The starting design is a 126-residue nanobody (VHH) directed at a TfoX C-terminal domain-containing protein from Bacilli. Every structure and binding effect described here comes from computation, and none has been measured.

Target sequence, possibly one domain of the protein: MKISQMKNLGEVNEAKLNQVGIMNSESLIRLGTEQAFLKVRDLVDDGACMNFLLALEGAIQDVPKKEITSERKTALQAFYRQVCSEK

Starting nanobody: QVQLQESGGGLVQAGGSLTLSCAVSGLTSSNYVIGWFRQAPGKEREFVAAIYLLGGGTYYTDSVKGRFTISRDNAKNTVFLQMNSLKPEDTAVYYCAALDLLKSNGLVDRGSYDYWGQGTQVTVSS

Computed backbone of the complex, before any changes:
Amino acid sequence: MKISQMKNLGEVNEAKLNQVGIMNSESLIRLGTEQAFLKVRDLVDDGACMNFLLALEGAIQDVPKKEITSERKTALQAFYRQVCSEK
Amino acid sequence: QVQLQESGGGLVQAGGSLTLSCAVSGLTSSNYVIGWFRQAPGKEREFVAAIYLLGGGTYYTDSVKGRFTISRDNAKNTVFLQMNSLKPEDTAVYYCAALDLLKSNGLVDRGSYDYWGQGTQVTVSS
Repeated sequence: MKISQMKNLGEVNEAKLNQVGIMNSESLIRLGTEQAFLKVRDLVDDGACMNFLLALEGAIQDVPKKEITSERKTALQAFYRQVCSEK
Repeated sequence: QVQLQESGGGLVQAGGSLTLSCAVSGLTSSNYVIGWFRQAPGKEREFVAAIYLLGGGTYYTDSVKGRFTISRDNAKNTVFLQMNSLKPEDTAVYYCAALDLLKSNGLVDRGSYDYWGQGTQVTVSS
């Protein structure tokens, strides 16, 4: 399936993911949220934010962003802070 | 503690169908992936399919895509693997496993799954 057909992800997100070689839903799901986020942040958009991280997670799990559990959001927030502080 | 028990294995002729079940207990949240792996004699345990318990997102290895379907019965905490168009190459012990999304993120990596069932034999005769 095209990335822009997934929940939470539109054509802008698809274009960014395509630029790092992630061309379809299967490739995104196989790679996973954290690694896809890092690729886009490091190679395409160094301003990638927490909202994009949550959009990736919801797309992969097939849920709207707001339905991601609070525990998983907390883990993703910790990941986000860690990668921002490792510069 | 998470526990998994497979059932539904057996002997089937090539071209046939079989449904495996994985009964999952001890889940305290929806923050798990349930995966199916298989191990043929003399080979390493390999990834087959996975399902995210929260939203039902699925992923399949290429060799089973279009033939196998992973699904979940929300009411009974059971994950199914519907196997169609079976081939002799599908002969293996099938394991279900659970990945804790609060600890791990390697969907296809058996080392990322902390909880395993005992396995069920599937034999596809020609």

Residues are numbered sequentially along each chain, not by an antibody scheme. The nanobody sits on a largely helical surface. In CDR1, N31 hydrogen-bonds to target T69. In CDR2, Y52 lies against target I60 and Q61, L54 against target V63 and T69, and Y59 across target E26, I29 and R30, while G57 shares a backbone hydrogen bond with target Q61. Framework K65 forms a salt bridge with target E26. In CDR3, L101, L102, L107 and V108 meet target R72, E71, I29 and R30, respectively.

Each variant adds mutations to the baseline, the best nanobody so far, and is compared with it.

## Variant 1

Q: What does Y59→E + L102→T do?

A: It is predicted to bind far worse, and no reliable pose emerges. Y59 covers target E26, I29 and R30, and L102 rests on target E71. Both replacements offer less nonpolar surface, and glutamate may also repel target E26.

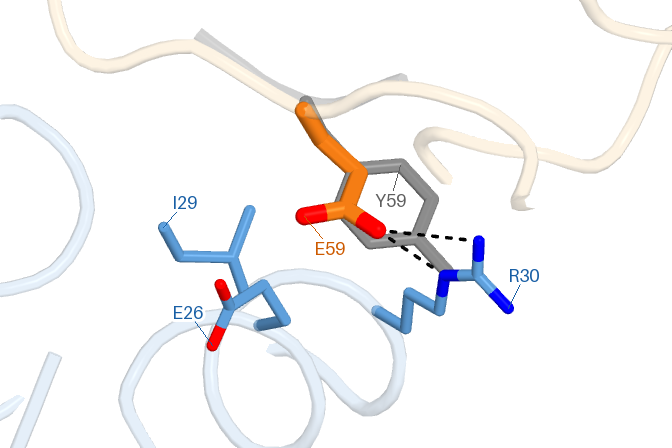
Y59→E beside target E26, I29 and R30, with the old side chain gray, the new one orange and target residues blue. Throughout, dashed lines are the polar contacts of just the one model drawn; the discussion ignores those that don't recur across predictions.

## Variant 2

Q: How does L101→N + L102→Y fare?

A: The pair is predicted to destabilize the complex greatly, leaving its geometry uncertain. The hydrogen bond from L101 to target R72 uses the backbone, so asparagine could in principle keep it. The two leucines may instead matter for shaping CDR3 against the target.

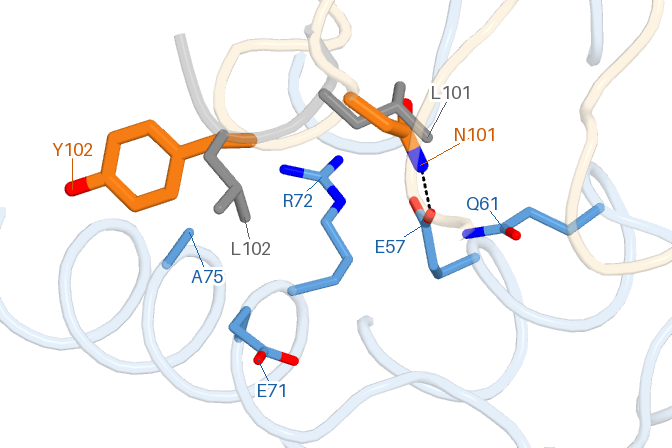
L101→N + L102→Y near target E71, R72 and A75.

## Variant 3

Q: What follows from L54→F + G56→Q?

A: This variant is predicted to bind worse. L54 fits against target V63 and T69, while G56 only grazes target Q61. Added bulk could crowd CDR2, though the new contacts cannot be assigned with confidence.

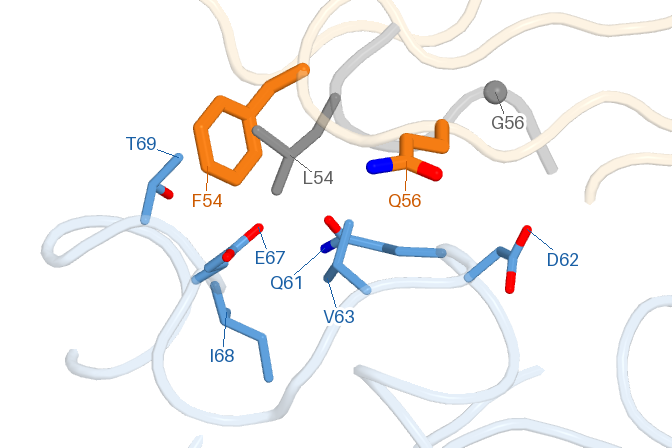
L54→F + G56→Q near target Q61, V63 and T69.

## Variant 4

Q: Does G56→K + L101→H help or hurt?

A: It is predicted to bind much worse, with no dependable placement. Lysine removes a flexible glycine beside target Q61, and histidine puts a polar ring where leucine meets target R72. Either could disturb its loop.

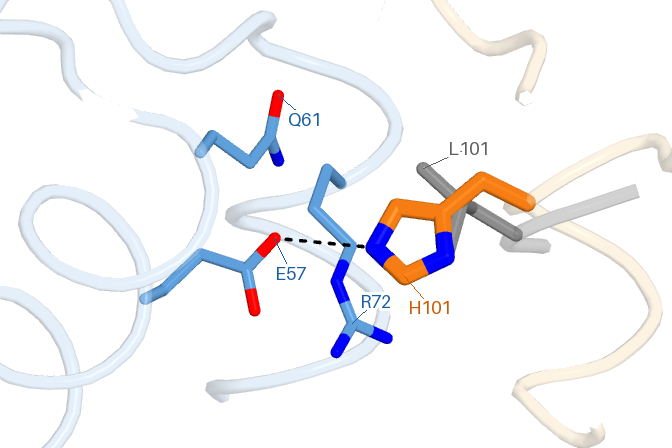
L101→H with target E57, Q61 and R72.

## Variant 5

Q: What is the effect of N31→D + G55→A?

A: These mutations are predicted to destabilize the complex. Aspartate lacks the amide donor that N31 may use with target T69, and alanine adds a methyl where G55 skims target Q61, D62 and V63. Without a trustworthy pose, both explanations are tentative.

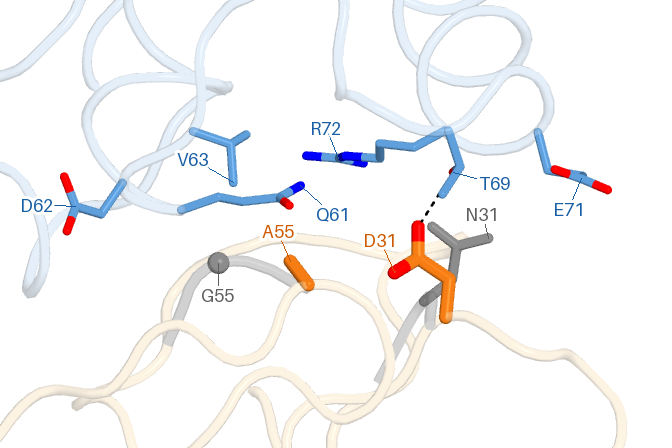
N31→D + G55→A near target Q61, D62, V63 and T69.

## Variant 6

Q: How does Y52→R + L101→T compare with the baseline?

A: It is predicted to bind far worse and cannot be placed reliably. A flexible, charged arginine probably substitutes poorly for the ring lying on target I60 and Q61. Threonine also shortens the side chain beside target R72.

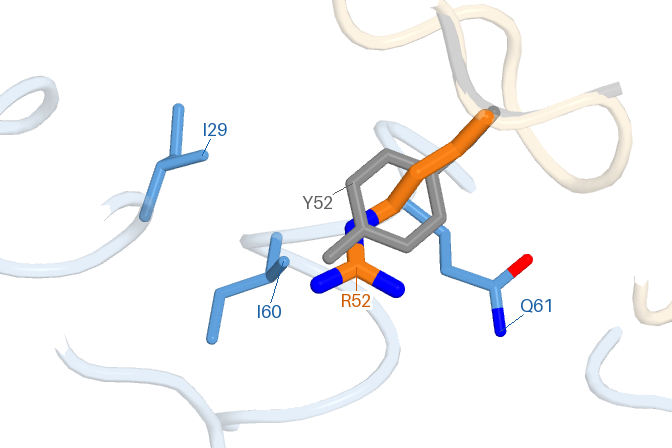
Y52→R laid onto the baseline pose, near target I29, I60 and Q61.

## Variant 7

Q: What happens with L54→Q + L102→M?

A: The change is predicted to destabilize the complex severely, and the pose is unresolved. Glutamine brings a polar amide to a leucine contact on target V63 and T69, a plausible mismatch. Methionine stays nonpolar but may fit target E71 differently.

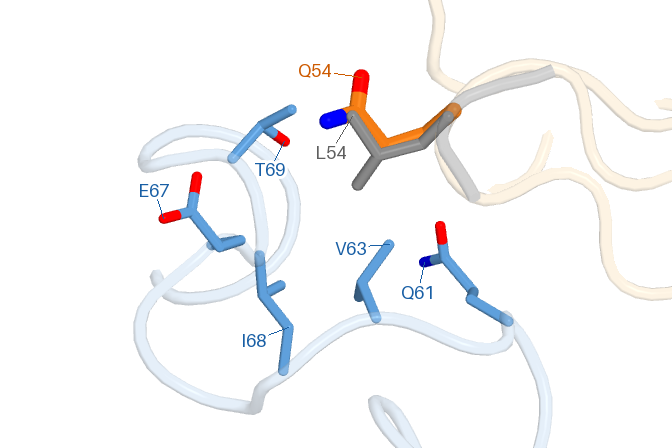
L54→Q beside target V63, I68 and T69.

## Variant 8

Q: Where does N31→W + L54→S lead?

A: The nanobody is predicted to bind much worse. Both original residues touch target T69. No convincing pose is found, but tryptophan may be too large to replace the hydrogen-bonding asparagine, and serine too small to cover target V63.

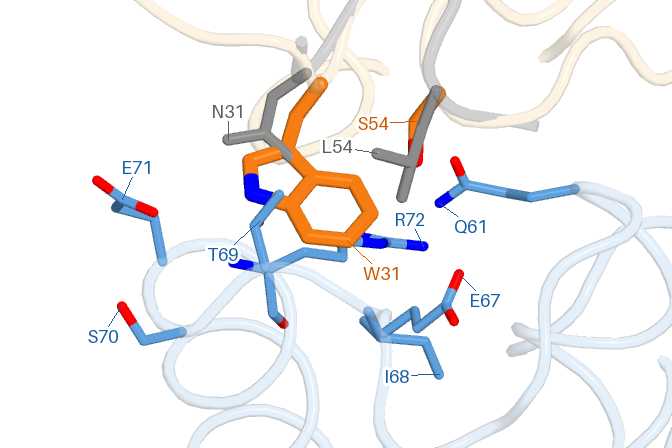
N31→W + L54→S laid onto the baseline pose, near target I68, T69 and E71.

## Variant 9

Q: What does G56→L + G57→I do to the complex?

A: It is predicted to destabilize it greatly, with no clear bound arrangement. Glycine allows backbone angles that bulky residues resist, so replacing both could disrupt the backbone hydrogen bond between G57 and target Q61.

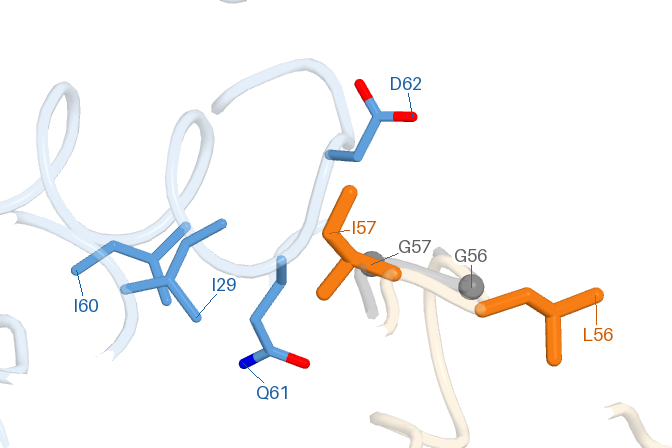
G56→L + G57→I beside target I29, I60, Q61 and D62.

## Variant 10

Q: How does N31→E + L54→M turn out?

A: This pair is predicted to bind far worse. Both side chains grow longer around target T69, and one gains a charge. Their new contacts are uncertain, but the result suggests that staying polar at 31 and nonpolar at 54 is not enough.

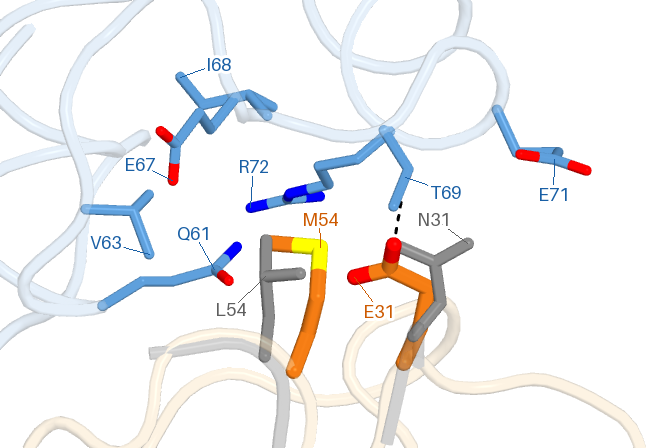
N31→E + L54→M near target V63, T69 and E71.

## Variant 11

Q: What comes of G57→E + Y59→V?

A: It is predicted to bind much worse, so the starting design remains the baseline. No pose is well supported. Valine probably cannot span target E26, I29 and R30 as tyrosine does, and glutamate may strain the backbone contact with target Q61.

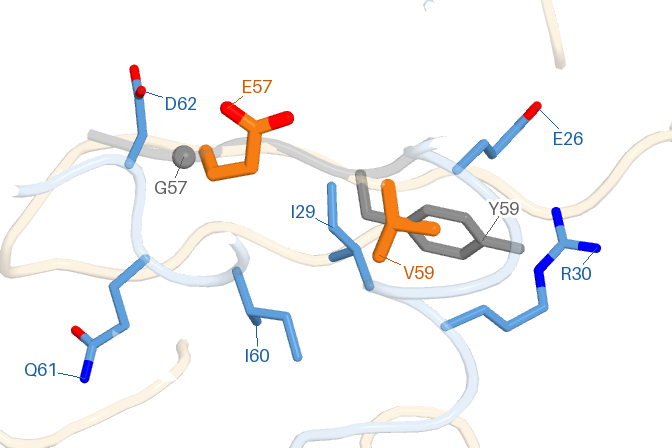
G57→E + Y59→V near target E26, I29, R30 and Q61.

## Variant 12

Q: What is the effect of Y52→F + L107→V?

A: The variant is predicted to bind better and becomes the baseline. F52 keeps the contacts with target I60 and Q61, so the hydroxyl appears dispensable. V107 gives up leucine's contact with target I29 and only brushes target R30 and L31.

Elsewhere, D109 gains packing and a salt bridge with target R30, and L54 reaches target Q61, while K65 loses its salt bridge to target E26. The smaller valine may let CDR3 settle differently, but neither mutation is tested alone.

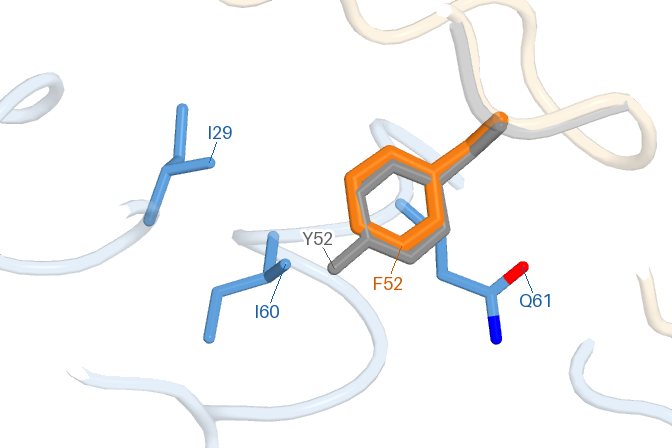
Y52→F beside target I29, I60 and Q61.

## Variant 13

Q: How does N31→D + L54→G fare?

A: It is predicted to destabilize the complex greatly, leaving no credible pose. Glycine removes the whole side chain that meets target Q61, V63 and T69, and aspartate may compromise the neighboring hydrogen bond to target T69.

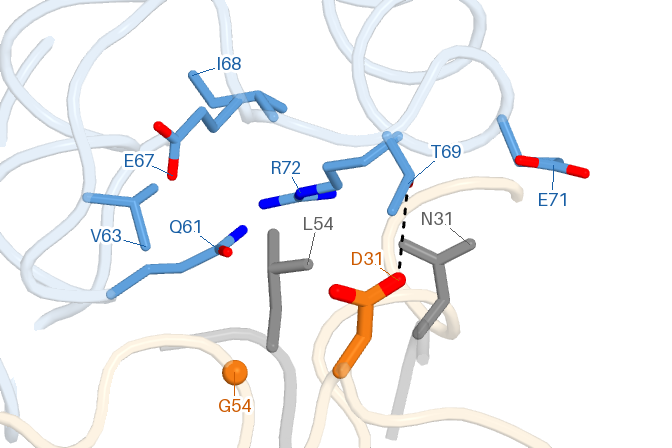
N31→D + L54→G near target Q61, V63 and T69.

## Variant 14

Q: Does D109→Y + R110→V help or hurt?

A: This variant is predicted to bind far worse, and its placement is uncertain. Removing R110 relieves a like-charge encounter with target R30, but also removes a hydrogen bond to that residue's backbone. Tyrosine cannot keep D109's salt bridge to the same arginine. These losses probably outweigh the relief.

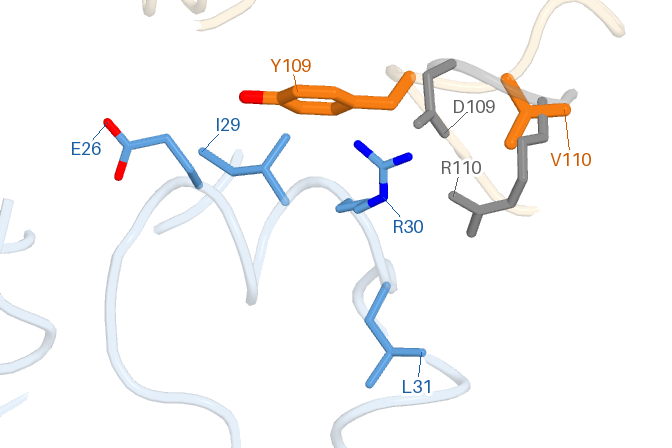
D109→Y + R110→V near target E26, I29, R30 and L31.

## Variant 15

Q: What happens with G57→S + G106→V?

A: The pair is predicted to stabilize the complex, and both mutations are carried forward. In place of glycine's backbone bond to target Q61, S57 rests against that residue and hydrogen-bonds to the backbone of target I60. Its small polar side chain may fit where isoleucine or glutamate would not. V106 lightly touches target R30, L31 and G32, where glycine has no lasting contact.

Y59 gains a hydrogen bond to target R30, N105 gains one to the backbone of target T33, and K65 regains its salt bridge with target E26. Packing is lost between L54 and target Q61 and T69, and between D109 and target R30. The benefit could come from either mutation or both.

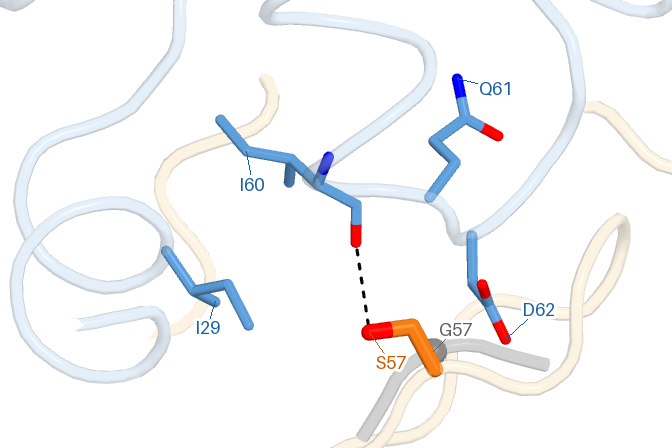
G57→S beside target I29, I60, Q61 and D62.

## Variant 16

Q: What follows from the reversions F52→Y + V106→G?

A: The variant is predicted to bind about as well, and the baseline stands. Either ring covers target I60 and Q61, while G106 loses valine's light contacts. N105 loses its hydrogen bonds to target T33 and E57. Perhaps in compensation, L54 regains target Q61 and T69, and G55 forms a backbone hydrogen bond with target Q61. The retained S57 and V107 together thus appear sufficient for the gains so far.

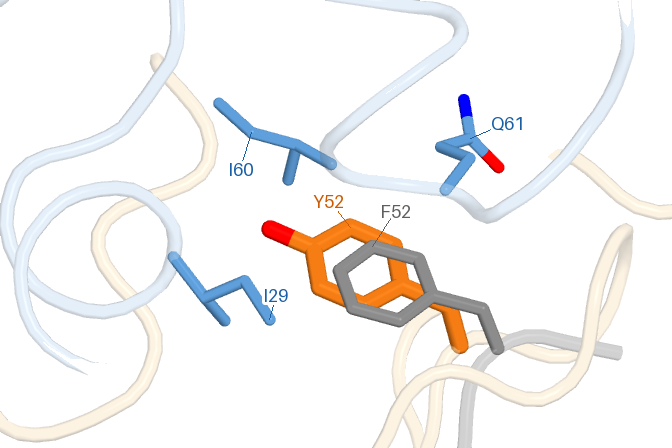
F52→Y beside target I29, I60 and Q61.

## Variant 17

Q: How does G55→D + T58→N compare with the baseline?

A: It is predicted to bind much worse, with no settled pose. G55 only skims target Q61, D62 and V63, and T58 hardly reaches target I29, so lost contacts explain little. Aspartate might distort the loop or repel target D62.

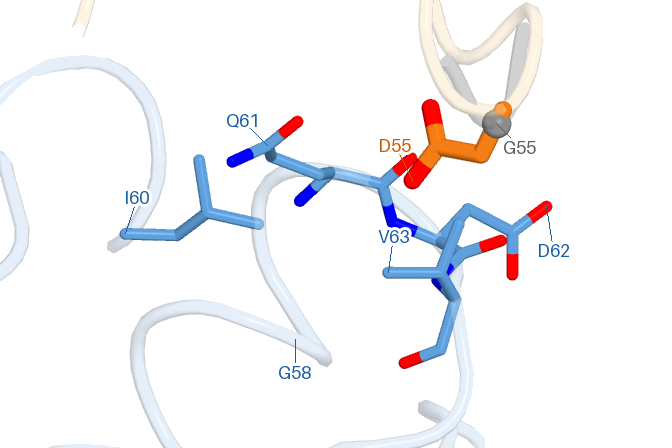
G55→D laid onto the baseline pose, near target Q61, D62 and V63.

## Variant 18

Q: What does Y59→F + L101→I do?

A: It is predicted to bind better, and both mutations join the baseline. F59 loses the hydrogen bond to target R30 but still covers target E26, I29 and R30, suggesting that the ring matters most. I101 keeps the backbone bond to target R72 and now also packs against it. L102 gains contact with target R72 too, and L54 returns to target T69. Closer packing plausibly explains the pair's advantage.

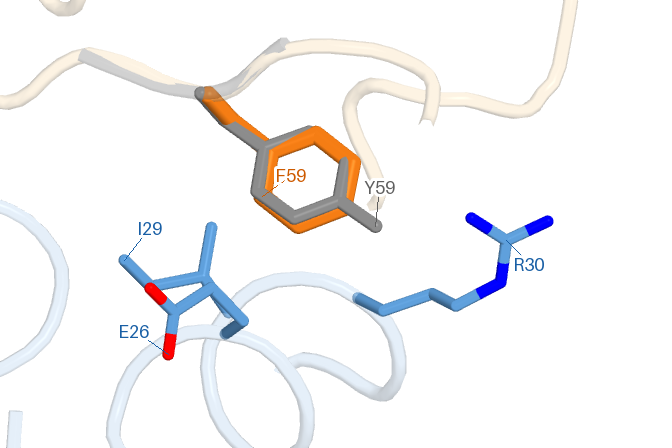
Y59→F beside target E26, I29 and R30.

## Variant 19

Q: What comes of G55→D + L102→V?

A: These mutations are predicted to destabilize the complex severely and are not kept. The new contacts are unresolved, but valine may be too short to cover target E71 and R72. Aspartate again appears near target D62 and could be responsible by itself.

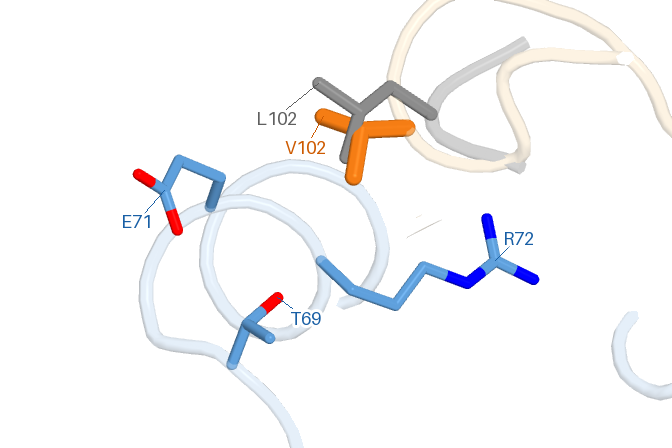
L102→V laid onto the baseline pose, near target T69, E71 and R72.

## The resulting design

The best design is variant 18, which carries Y52→F + G57→S + Y59→F + L101→I + G106→V + L107→V. It is predicted to bind far better than the start, with a confidently modelled interface.

Final nanobody: QVQLQESGGGLVQAGGSLTLSCAVSGLTSSNYVIGWFRQAPGKEREFVAAIFLLGGSTFYTDSVKGRFTISRDNAKNTVFLQMNSLKPEDTAVYYCAALDILKSNVVVDRGSYDYWGQGTQVTVSS

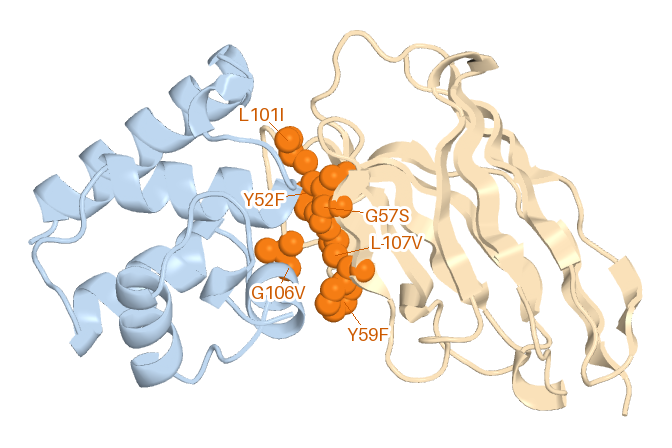
The final complex, with the target pale blue, the nanobody pale orange and side chains that differ from the start as orange spheres.

Against this target, the predictions favor aromatic rings at nanobody positions 52, over target I60 and Q61, and 59, over target E26, I29 and R30. Neither appears to need a hydroxyl. They also favor branched nonpolar side chains: L54 on target V63 and T69, I101 on target R72, L102 on target E71 and R72, and V108 on target R30. Even charged target residues offer carbon chains to pack against.

The favored polar contacts join N31 to target T69, a small S57 to the backbone of target I60, and N105 to target T33 and E57. K65 complements the charge of target E26, and D109 and R110 are best retained near target R30.

Because mutations come in pairs, individual effects remain inferences. Still, the predictions argue against replacing either ring with a charged or small residue, making 54, 101 or 102 polar, placing acidic or bulky residues at 31, and loading positions 55 to 57 with bulk or charge. They favor modest changes that preserve the packing, though even similar residues at 54 and 102 appear only in variants predicted to bind worse.